# Substitutions in a minibinder against a Micromonospora N-acetyltransferase

The target is an N-acetyltransferase from Micromonospora.

Target sequence: MTAIPPIVRARWCDSGHIATLVAGSLHTSAIGVWLVPDDDQRCNVLTAVSRIWVEHALLFGEVFLLADRSAAAVWFHRYRPIPPPASYRQRLAAACGDHLDRFRCLDRTLNAHRLVDAHNHLAFLAVQPAAWRAARASALLARCLVRMDRLALPAYAEATTGAEAALYTRHGYTARDPFALPDGTLVHPLWRRPAGQRAAPALRSSNSRPGWPRGKTRLTAP

Starting binder: MNEYFEYKLEFGDKILSIVVEEDGSPQVFLYDKNGNSPVPMTQAEIKKYMKIRDEVLDEIREEYGEEAVVDSDHREFMFEVYKKVMKKLEEASK

Computed backbone of the complex, before any changes:
Amino acid sequence: MTAIPPIVRARWCDSGHIATLVAGSLHTSAIGVWLVPDDDQRCNVLTAVSRIWVEHALLFGEVFLLADRSAAAVWFHRYRPIPPPASYRQRLAAACGDHLDRFRCLDRTLNAHRLVDAHNHLAFLAVQPAAWRAARASALLARCLVRMDRLALPAYAEATTGAEAALYTRHGYTARDPFALPDGTLVHPLWRRPAGQRAAPALRSSNSRPGWPRGKTRLTAP
Amino acid sequence: MNEYFEYKLEFGDKILSIVVEEDGSPQVFLYDKNGNSPVPMTQAEIKKYMKIRDEVLDEIREEYGEEAVVDSDHREFMFEVYKKVMKKLEEASK
Repeated sequence: MTAIPPIVRARWCDSGHIATLVAGSLHTSAIGVWLVPDDDQRCNVLTAVSRIWVEHALLFGEVFLLADRSAAAVWFHRYRPIPPPASYRQRLAAACGDHLDRFRCLDRTLNAHRLVDAHNHLAFLAVQPAAWRAARASALLARCLVRMDRLALPAYAEATTGAEAALYTRHGYTARDPFALPDGTLVHPLWRRPAGQRAAPALRSSNSRPGWPRGKTRLTAP
Repeated sequence: MNEYFEYKLEFGDKILSIVVEEDGSPQVFLYDKNGNSPVPMTQAEIKKYMKIRDEVLDEIREEYGEEAVVDSDHREFMFEVYKKVMKKLEEASK
């Protein structure tokens, strides 16, 4: 029996490898084929664009790998509005070439369905193609969700296949009304409430907030 | 009510802010020189921040193990980690 490797937190230097994992998962998908119909270019274009997204998640979220680098979970922390990636318009154009309009269409569609409530968004759960793919996807997801439960954090994901939806449902996600991607692929939004009630990972007594001198605004929500 | 810790420093001609949310999650923001308007980080600024962040996390890994980096959910611990990141960024910004 082969043990599933432990998870590690990704570094910036891992972004290229993680981009290839994400691109691999998109390469054979309906949306991936629609984005880049040219089979000869698809891997390179998807990898270049995925690198932009992964780098952004390293800054505004969390990215985890299995220790053997066979699988990655790419999370965005959508507690506040996330700005676009650095130089996104120029970088996307350079990565996409003639396919730019399709990627912009995808961005508009996803942005139109972006939820405003605070949540952790699993944007990608990408695994090398292999016989153990499903087991490692499930194990990596489960490990991330232990963290969500411990922190009392809601999780959000989007499924575009029955296999993806089944995976999320087995892990306690509940589907919401679907929406269509530009190619007609249905996206099923799925939400997961953290298991059990725990005290939030909250400020204990005596902690203070450092900051600039008085006059600077800190966000406090009721 | 959501509470958070915030740490700010001068970063070139801008203000870098790191916010550690109630769950220990960091978010990094950049503001104009007056601290009033959010601005996007450039690629160079992101790479500088991430290099130092990863160096600090490597130090935590060495001292406390990978699980401390992966599973650190203590708001106070994560705030101290990111204060170290911000101090190193400040030192690097002569």

All structures, and all gains, losses and ties in binding, are computed rather than measured.

## Glu22 to Arg and Glu76 to Asp

Predicted engagement of the target is about the same as for the reference, the best design so far and here the starting binder. Neither glutamate has a steady partner. Arg22 reaches target Trp212, which Asp76 only grazes, while binder Asp71 loses its salt bridge to target Arg143. The changes may cancel, and neither substitution is kept.

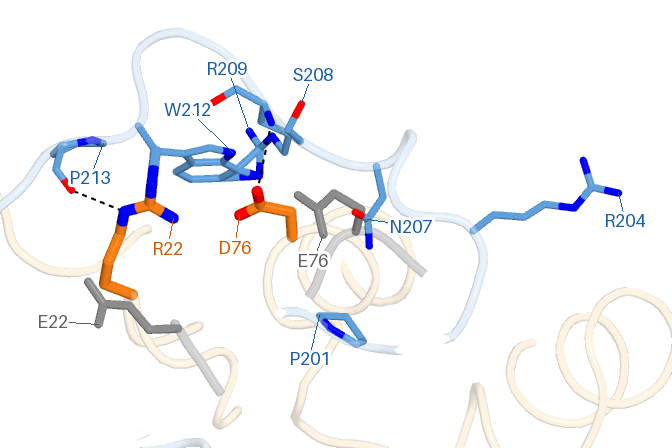
Glu22 to Arg and Glu76 to Asp near target Arg209 and Trp212, with old side chains gray, new ones orange and target residues blue. The close-ups each come from a single predicted structure, whose polar contacts are dashed; the discussion ignores those that don't recur across predictions.

## Asp73 to Met and Glu76 to His

We would expect this mutant to bind on par with the reference. Binder Asp73, in a loop, pairs with target Arg150 and touches Leu151. Met73 does neither, and position 76 remains unengaged. The salt bridge seems dispensable, and the reference stands.

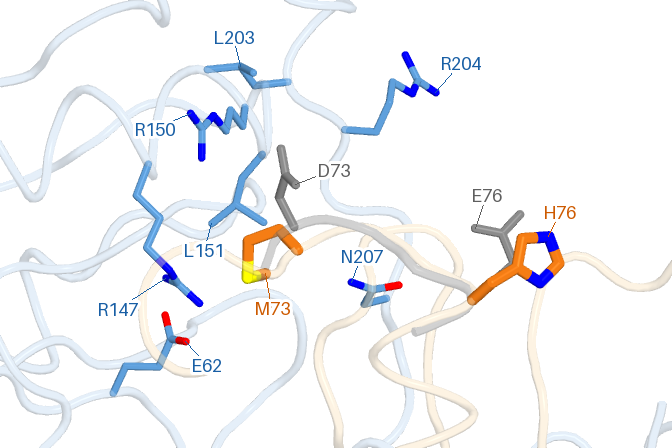
Asp73 to Met and Glu76 to His, with target Arg147, Arg150 and Leu151.

## Tyr4 to Trp and Glu76 to Thr

Swapping in this pair is predicted to leave a weaker binder. Tyr4, on the binder's first strand, only skims the target, and neither new residue finds a lasting partner. The binder shifts and its Asp73 leaves target Arg150, but the previous mutant tolerated that loss, so the cause is unclear.

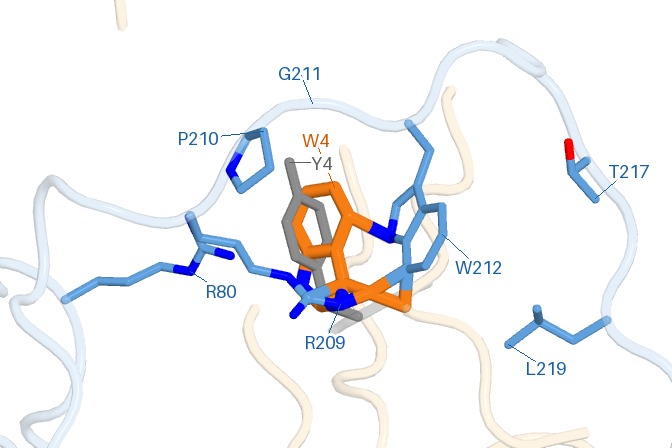
Tyr4 to Trp, with target Arg80, Trp212 and Thr217.

## Gln27 to Phe

This mutant is classed as strongly affinity-reducing in the model. Gln27, on the binder's third strand, hydrogen-bonds to the backbone of target His77. Phe27 lies against target His77 and Tyr79, but its ring cannot supply that bond, and the added surface apparently does not compensate.

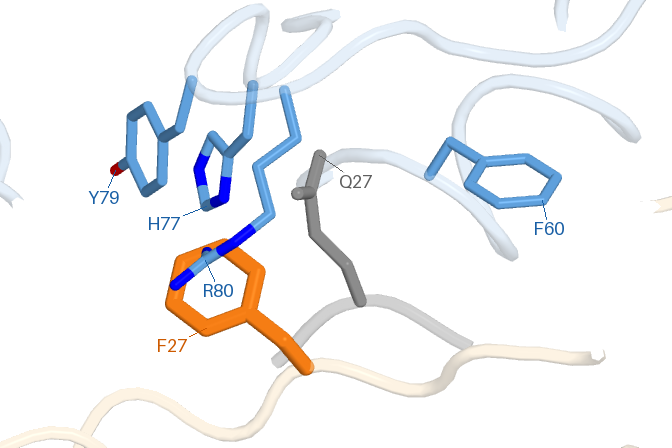
Gln27 to Phe, with target Phe60, His77, Tyr79 and Arg80.

## Leu9 to Tyr and Asp58 to Asn

The predicted call is much worse. In the reference, binder Leu9 brushes target Trp212, and Asp58, on the first helix, forms a salt bridge with target Arg11. The mutant cannot be placed reliably on the target. Either the lost charge or the bulkier residue at position 9 could be responsible.

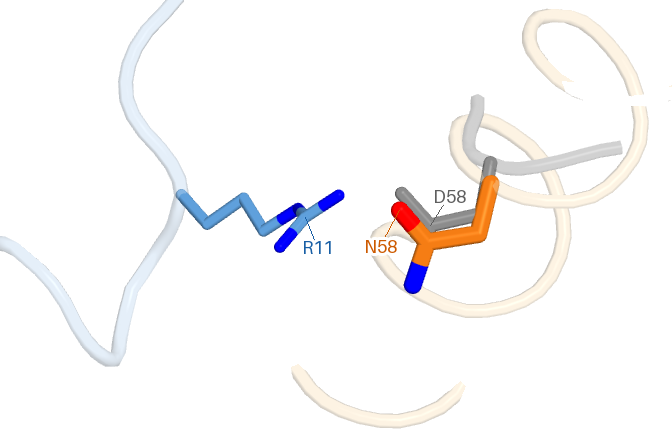
Asp58 to Asn beside target Arg11, with the mutant laid onto the reference pose.

## Asn36 to Val

All told, this mutant is predicted to bind more strongly, and it becomes the reference. Neither side chain at this loop position holds a contact with the target. The binder resettles and its Phe29 meets target Phe60, but that also happened in the first mutant without net benefit. The contacts leave the gain unexplained.

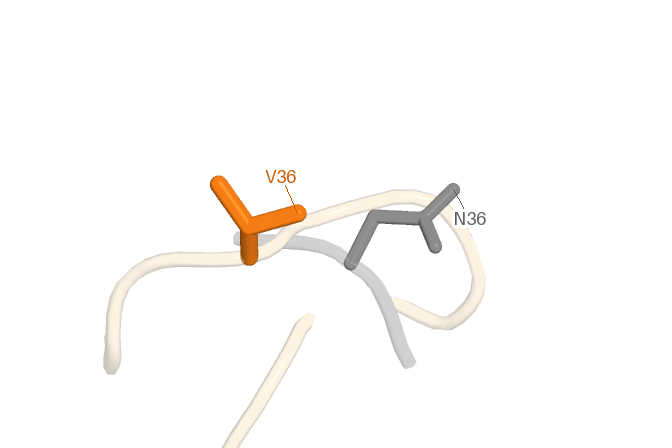
Asn36 to Val, with the earlier binder laid onto the new pose and no target residue close enough to draw.

## Glu66 to Val and His74 to Met

Predicted engagement wanes sharply. Glu66, on the binder's second helix, touches target Val8 and hydrogen-bonds to the backbone of Arg9. Valine keeps only the Val8 contact, and position 74 is unengaged before and after. The missing bond is a plausible cause, though the substitutions are not tested separately.

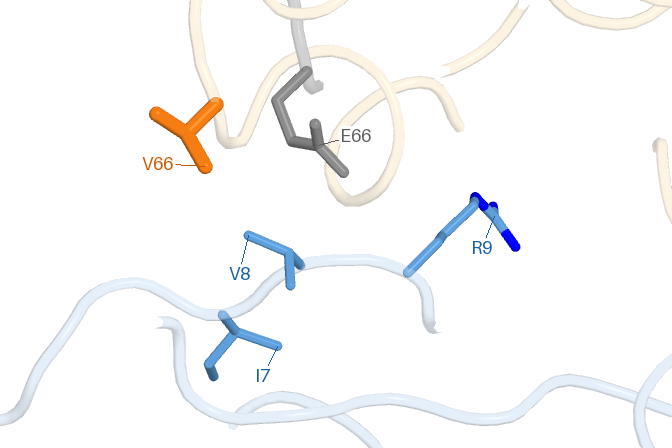
Glu66 to Val, with target Ile7, Val8 and Arg9.

## Glu21 to Tyr

We would expect weaker binding than the reference's. Glu21, on the binder's second strand, rests against target Tyr79 and forms a salt bridge with Arg80. Tyrosine preserves the first contact but has no charge for the second, which suggests that the acid matters here.

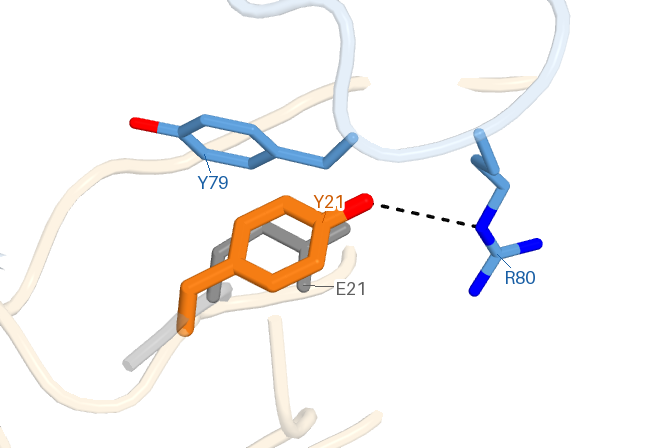
Glu21 to Tyr, with target Tyr79 and Arg80.

## Asp23 to Pro and Pro40 to Glu

Swapping in these two loop residues should, by prediction, give a stronger binder, and both enter the reference. Binder Asp23 hydrogen-bonds to target Tyr79 and touches Leu151 and Leu153, whereas Pro23 nestles against Ala152 and Leu153. Next to it, binder Gly24 gains a backbone-to-backbone hydrogen bond with target Leu151, and the backbone of binder Ser25 bonds to target Tyr79.

Where Pro40 had no partner, Glu40 touches target Ala86 and hydrogen-bonds to the backbone of Ser87, although binder Gln43 loses its bond to target Arg91. Proline may steady its loop while glutamate adds an anchor, but the credit cannot be divided.

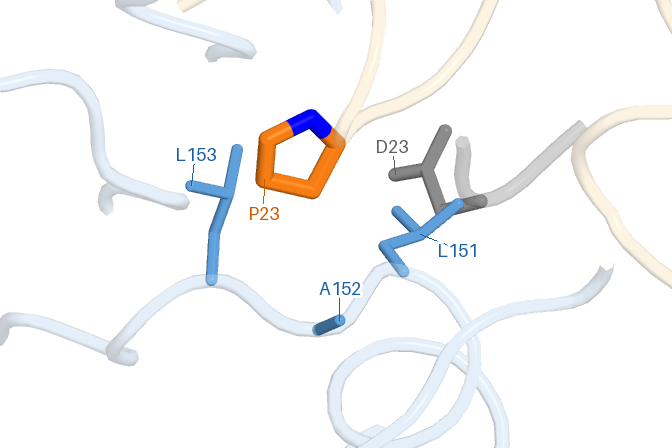
Asp23 to Pro beside target Leu151, Ala152 and Leu153, with the earlier binder laid onto the new pose.

## Glu40 to Tyr and Val70 to Glu

The predicted classification is affinity-reducing. Binder Tyr40 lies against target Pro83 and Pro84, giving up the bond to Ser87. On the second helix, Glu70 gains a salt bridge and a hydrogen bond with target Arg9 but loses valine's contact with Ile7. Either loss may outweigh the new interactions.

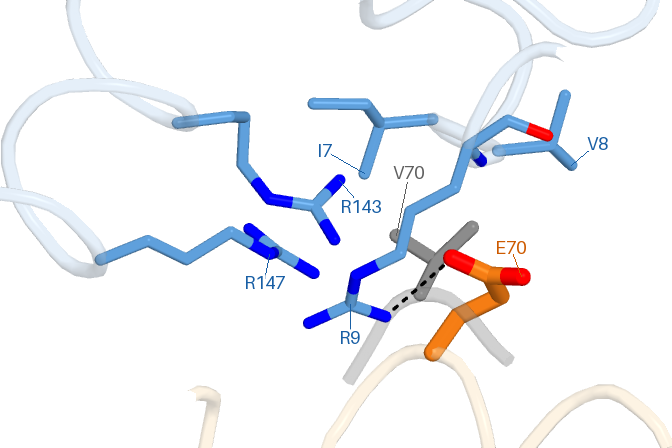
Val70 to Glu, with target Ile7, Val8, Arg9 and Arg147.

## Glu76 to Ile

The computed call is worse. In the present reference, Glu76 on the binder's third helix touches target Trp212. Isoleucine does not, and the binder moves, breaking the bond between its Gly24 and target Leu151. Position 76 had no partner in the starting design, which may explain why the mutants carrying Asp or His held level then.

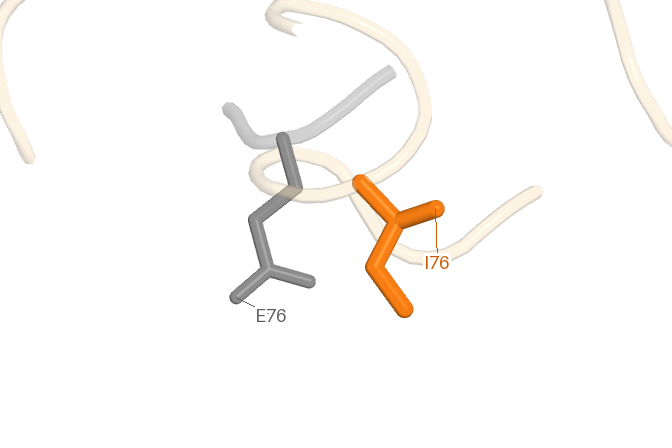
Glu76 to Ile, with the earlier binder laid onto the new pose and no target residue close enough to draw.

## Gly24 to Ile and Val39 to Tyr

All told, this mutant is predicted to bind far more weakly. Binder Ile24 touches target Tyr79 but forfeits the backbone bond to Leu151, and binder Pro23 leaves target Ala152 and Leu153. Tyr39 loses valine's faint contact with target Pro83. The loop may need a backbone shape that glycine adopts readily, though Tyr39 could share the blame.

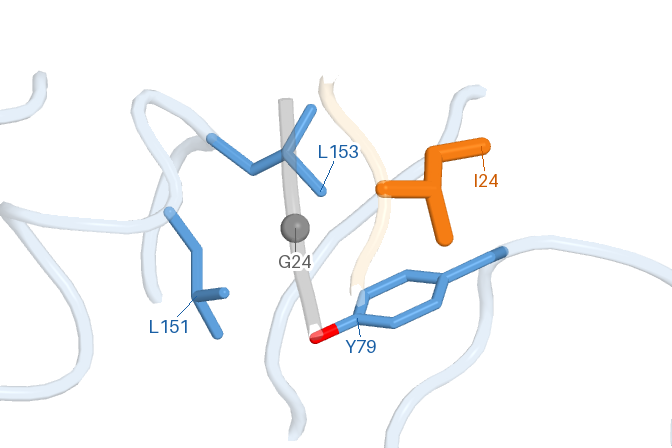
Gly24 to Ile, with target Tyr79, Leu151 and Leu153.

## Ser25 to Thr and Gln27 to Lys

Modelled engagement falls steeply. Binder Thr25 hydrogen-bonds to target Glu62 in place of serine's contacts with Tyr79 and Leu151. Lys27 lies along target Phe60 and His77 without glutamine's backbone-directed bond. The link from binder Gly24 to target Leu151 also breaks, suggesting that these neighboring contacts depend on one another.

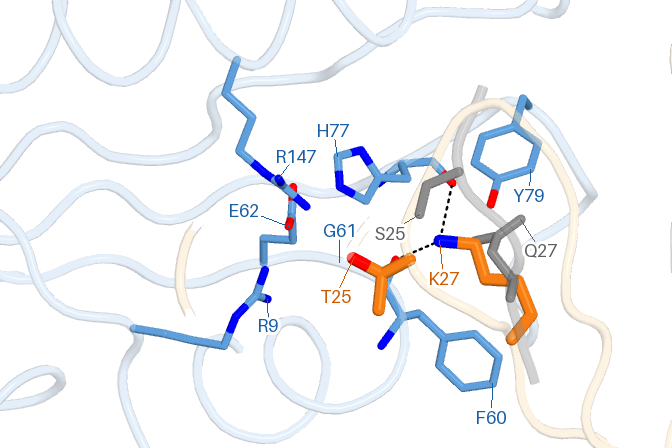
Ser25 to Thr and Gln27 to Lys, with target Phe60, Glu62, His77 and Tyr79.

## Glu3 to Lys and Gln27 to Ser

We would expect far weaker binding than the reference's. Binder position 3 stays clear of the target with either charge. Ser27 is polar but probably too short to reach target His77, and it holds no contact. Binder Gly24 and Ser25 also lose their backbone bonds to the target.

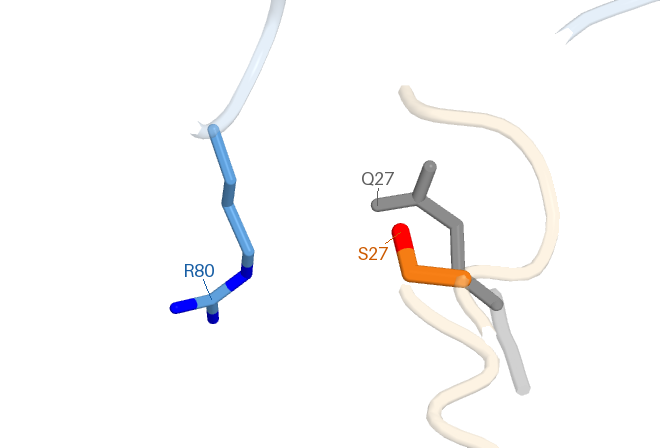
Gln27 to Ser near target Arg80, with the earlier binder laid onto the new pose.

## Gln27 to Thr and Lys83 to Gln

Swapping in this pair is predicted to weaken binding. Binder Thr27 touches target Arg80 instead of His77 and Tyr79, and binder position 83 remains unengaged. Every replacement of Gln27 loses the His77 bond and accompanies a decline, although only phenylalanine is tested alone.

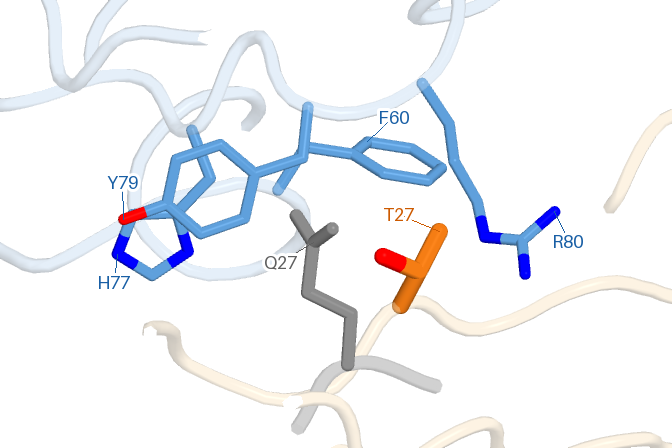
Gln27 to Thr, with target Phe60, His77, Tyr79 and Arg80.

## The final design

The best design carries Asp23 to Pro, Asn36 to Val and Pro40 to Glu. Its interface is modelled with confidence, and its predicted binding is far stronger than the starting binder's.

Final binder: MNEYFEYKLEFGDKILSIVVEEPGSPQVFLYDKNGVSPVEMTQAEIKKYMKIRDEVLDEIREEYGEEAVVDSDHREFMFEVYKKVMKKLEEASK

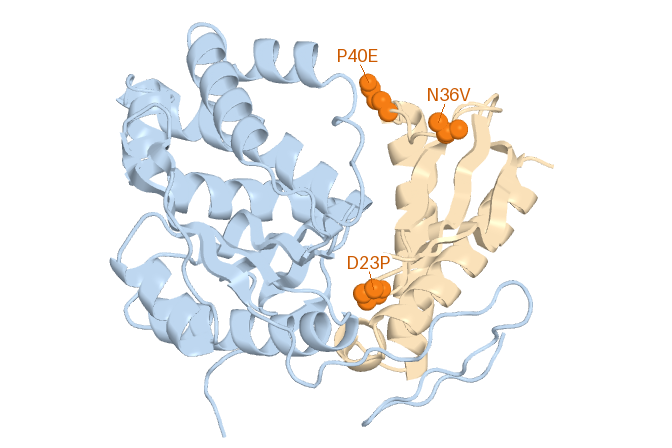
The final complex, with the target pale blue, the binder pale orange and the changed side chains as orange spheres.

## What the target wants from a binder

The predictions favor precisely placed polar groups: glutamine at binder position 27 for the backbone of target His77, and an acid at 21 for target Arg80. Paired substitutions give less certain support to binder Glu40, Asp58 and Glu66, facing target Ser87, Arg11 and Arg9 respectively. The binder loop Pro23, Gly24 and Ser25 fits against target Tyr79 and Leu151 to Leu153, apparently helped by its small or constrained side chains.

Nonpolar contacts complete the modelled interface. Binder Phe29 meets target Phe60 and Pro83, binder Ile46 and Met50 cover target Trp12 and Leu59, and binder Val70 meets target Ile7 and Val8. Of these binder positions, only 70 is varied. Binder Glu76 beside target Trp212 is also worth keeping, as is Val36, despite its lack of direct contact.

The predictions disfavor trading the polar anchors for aromatic or aliphatic side chains, shortening Gln27, and probably adding bulk at binder positions 24 and 25.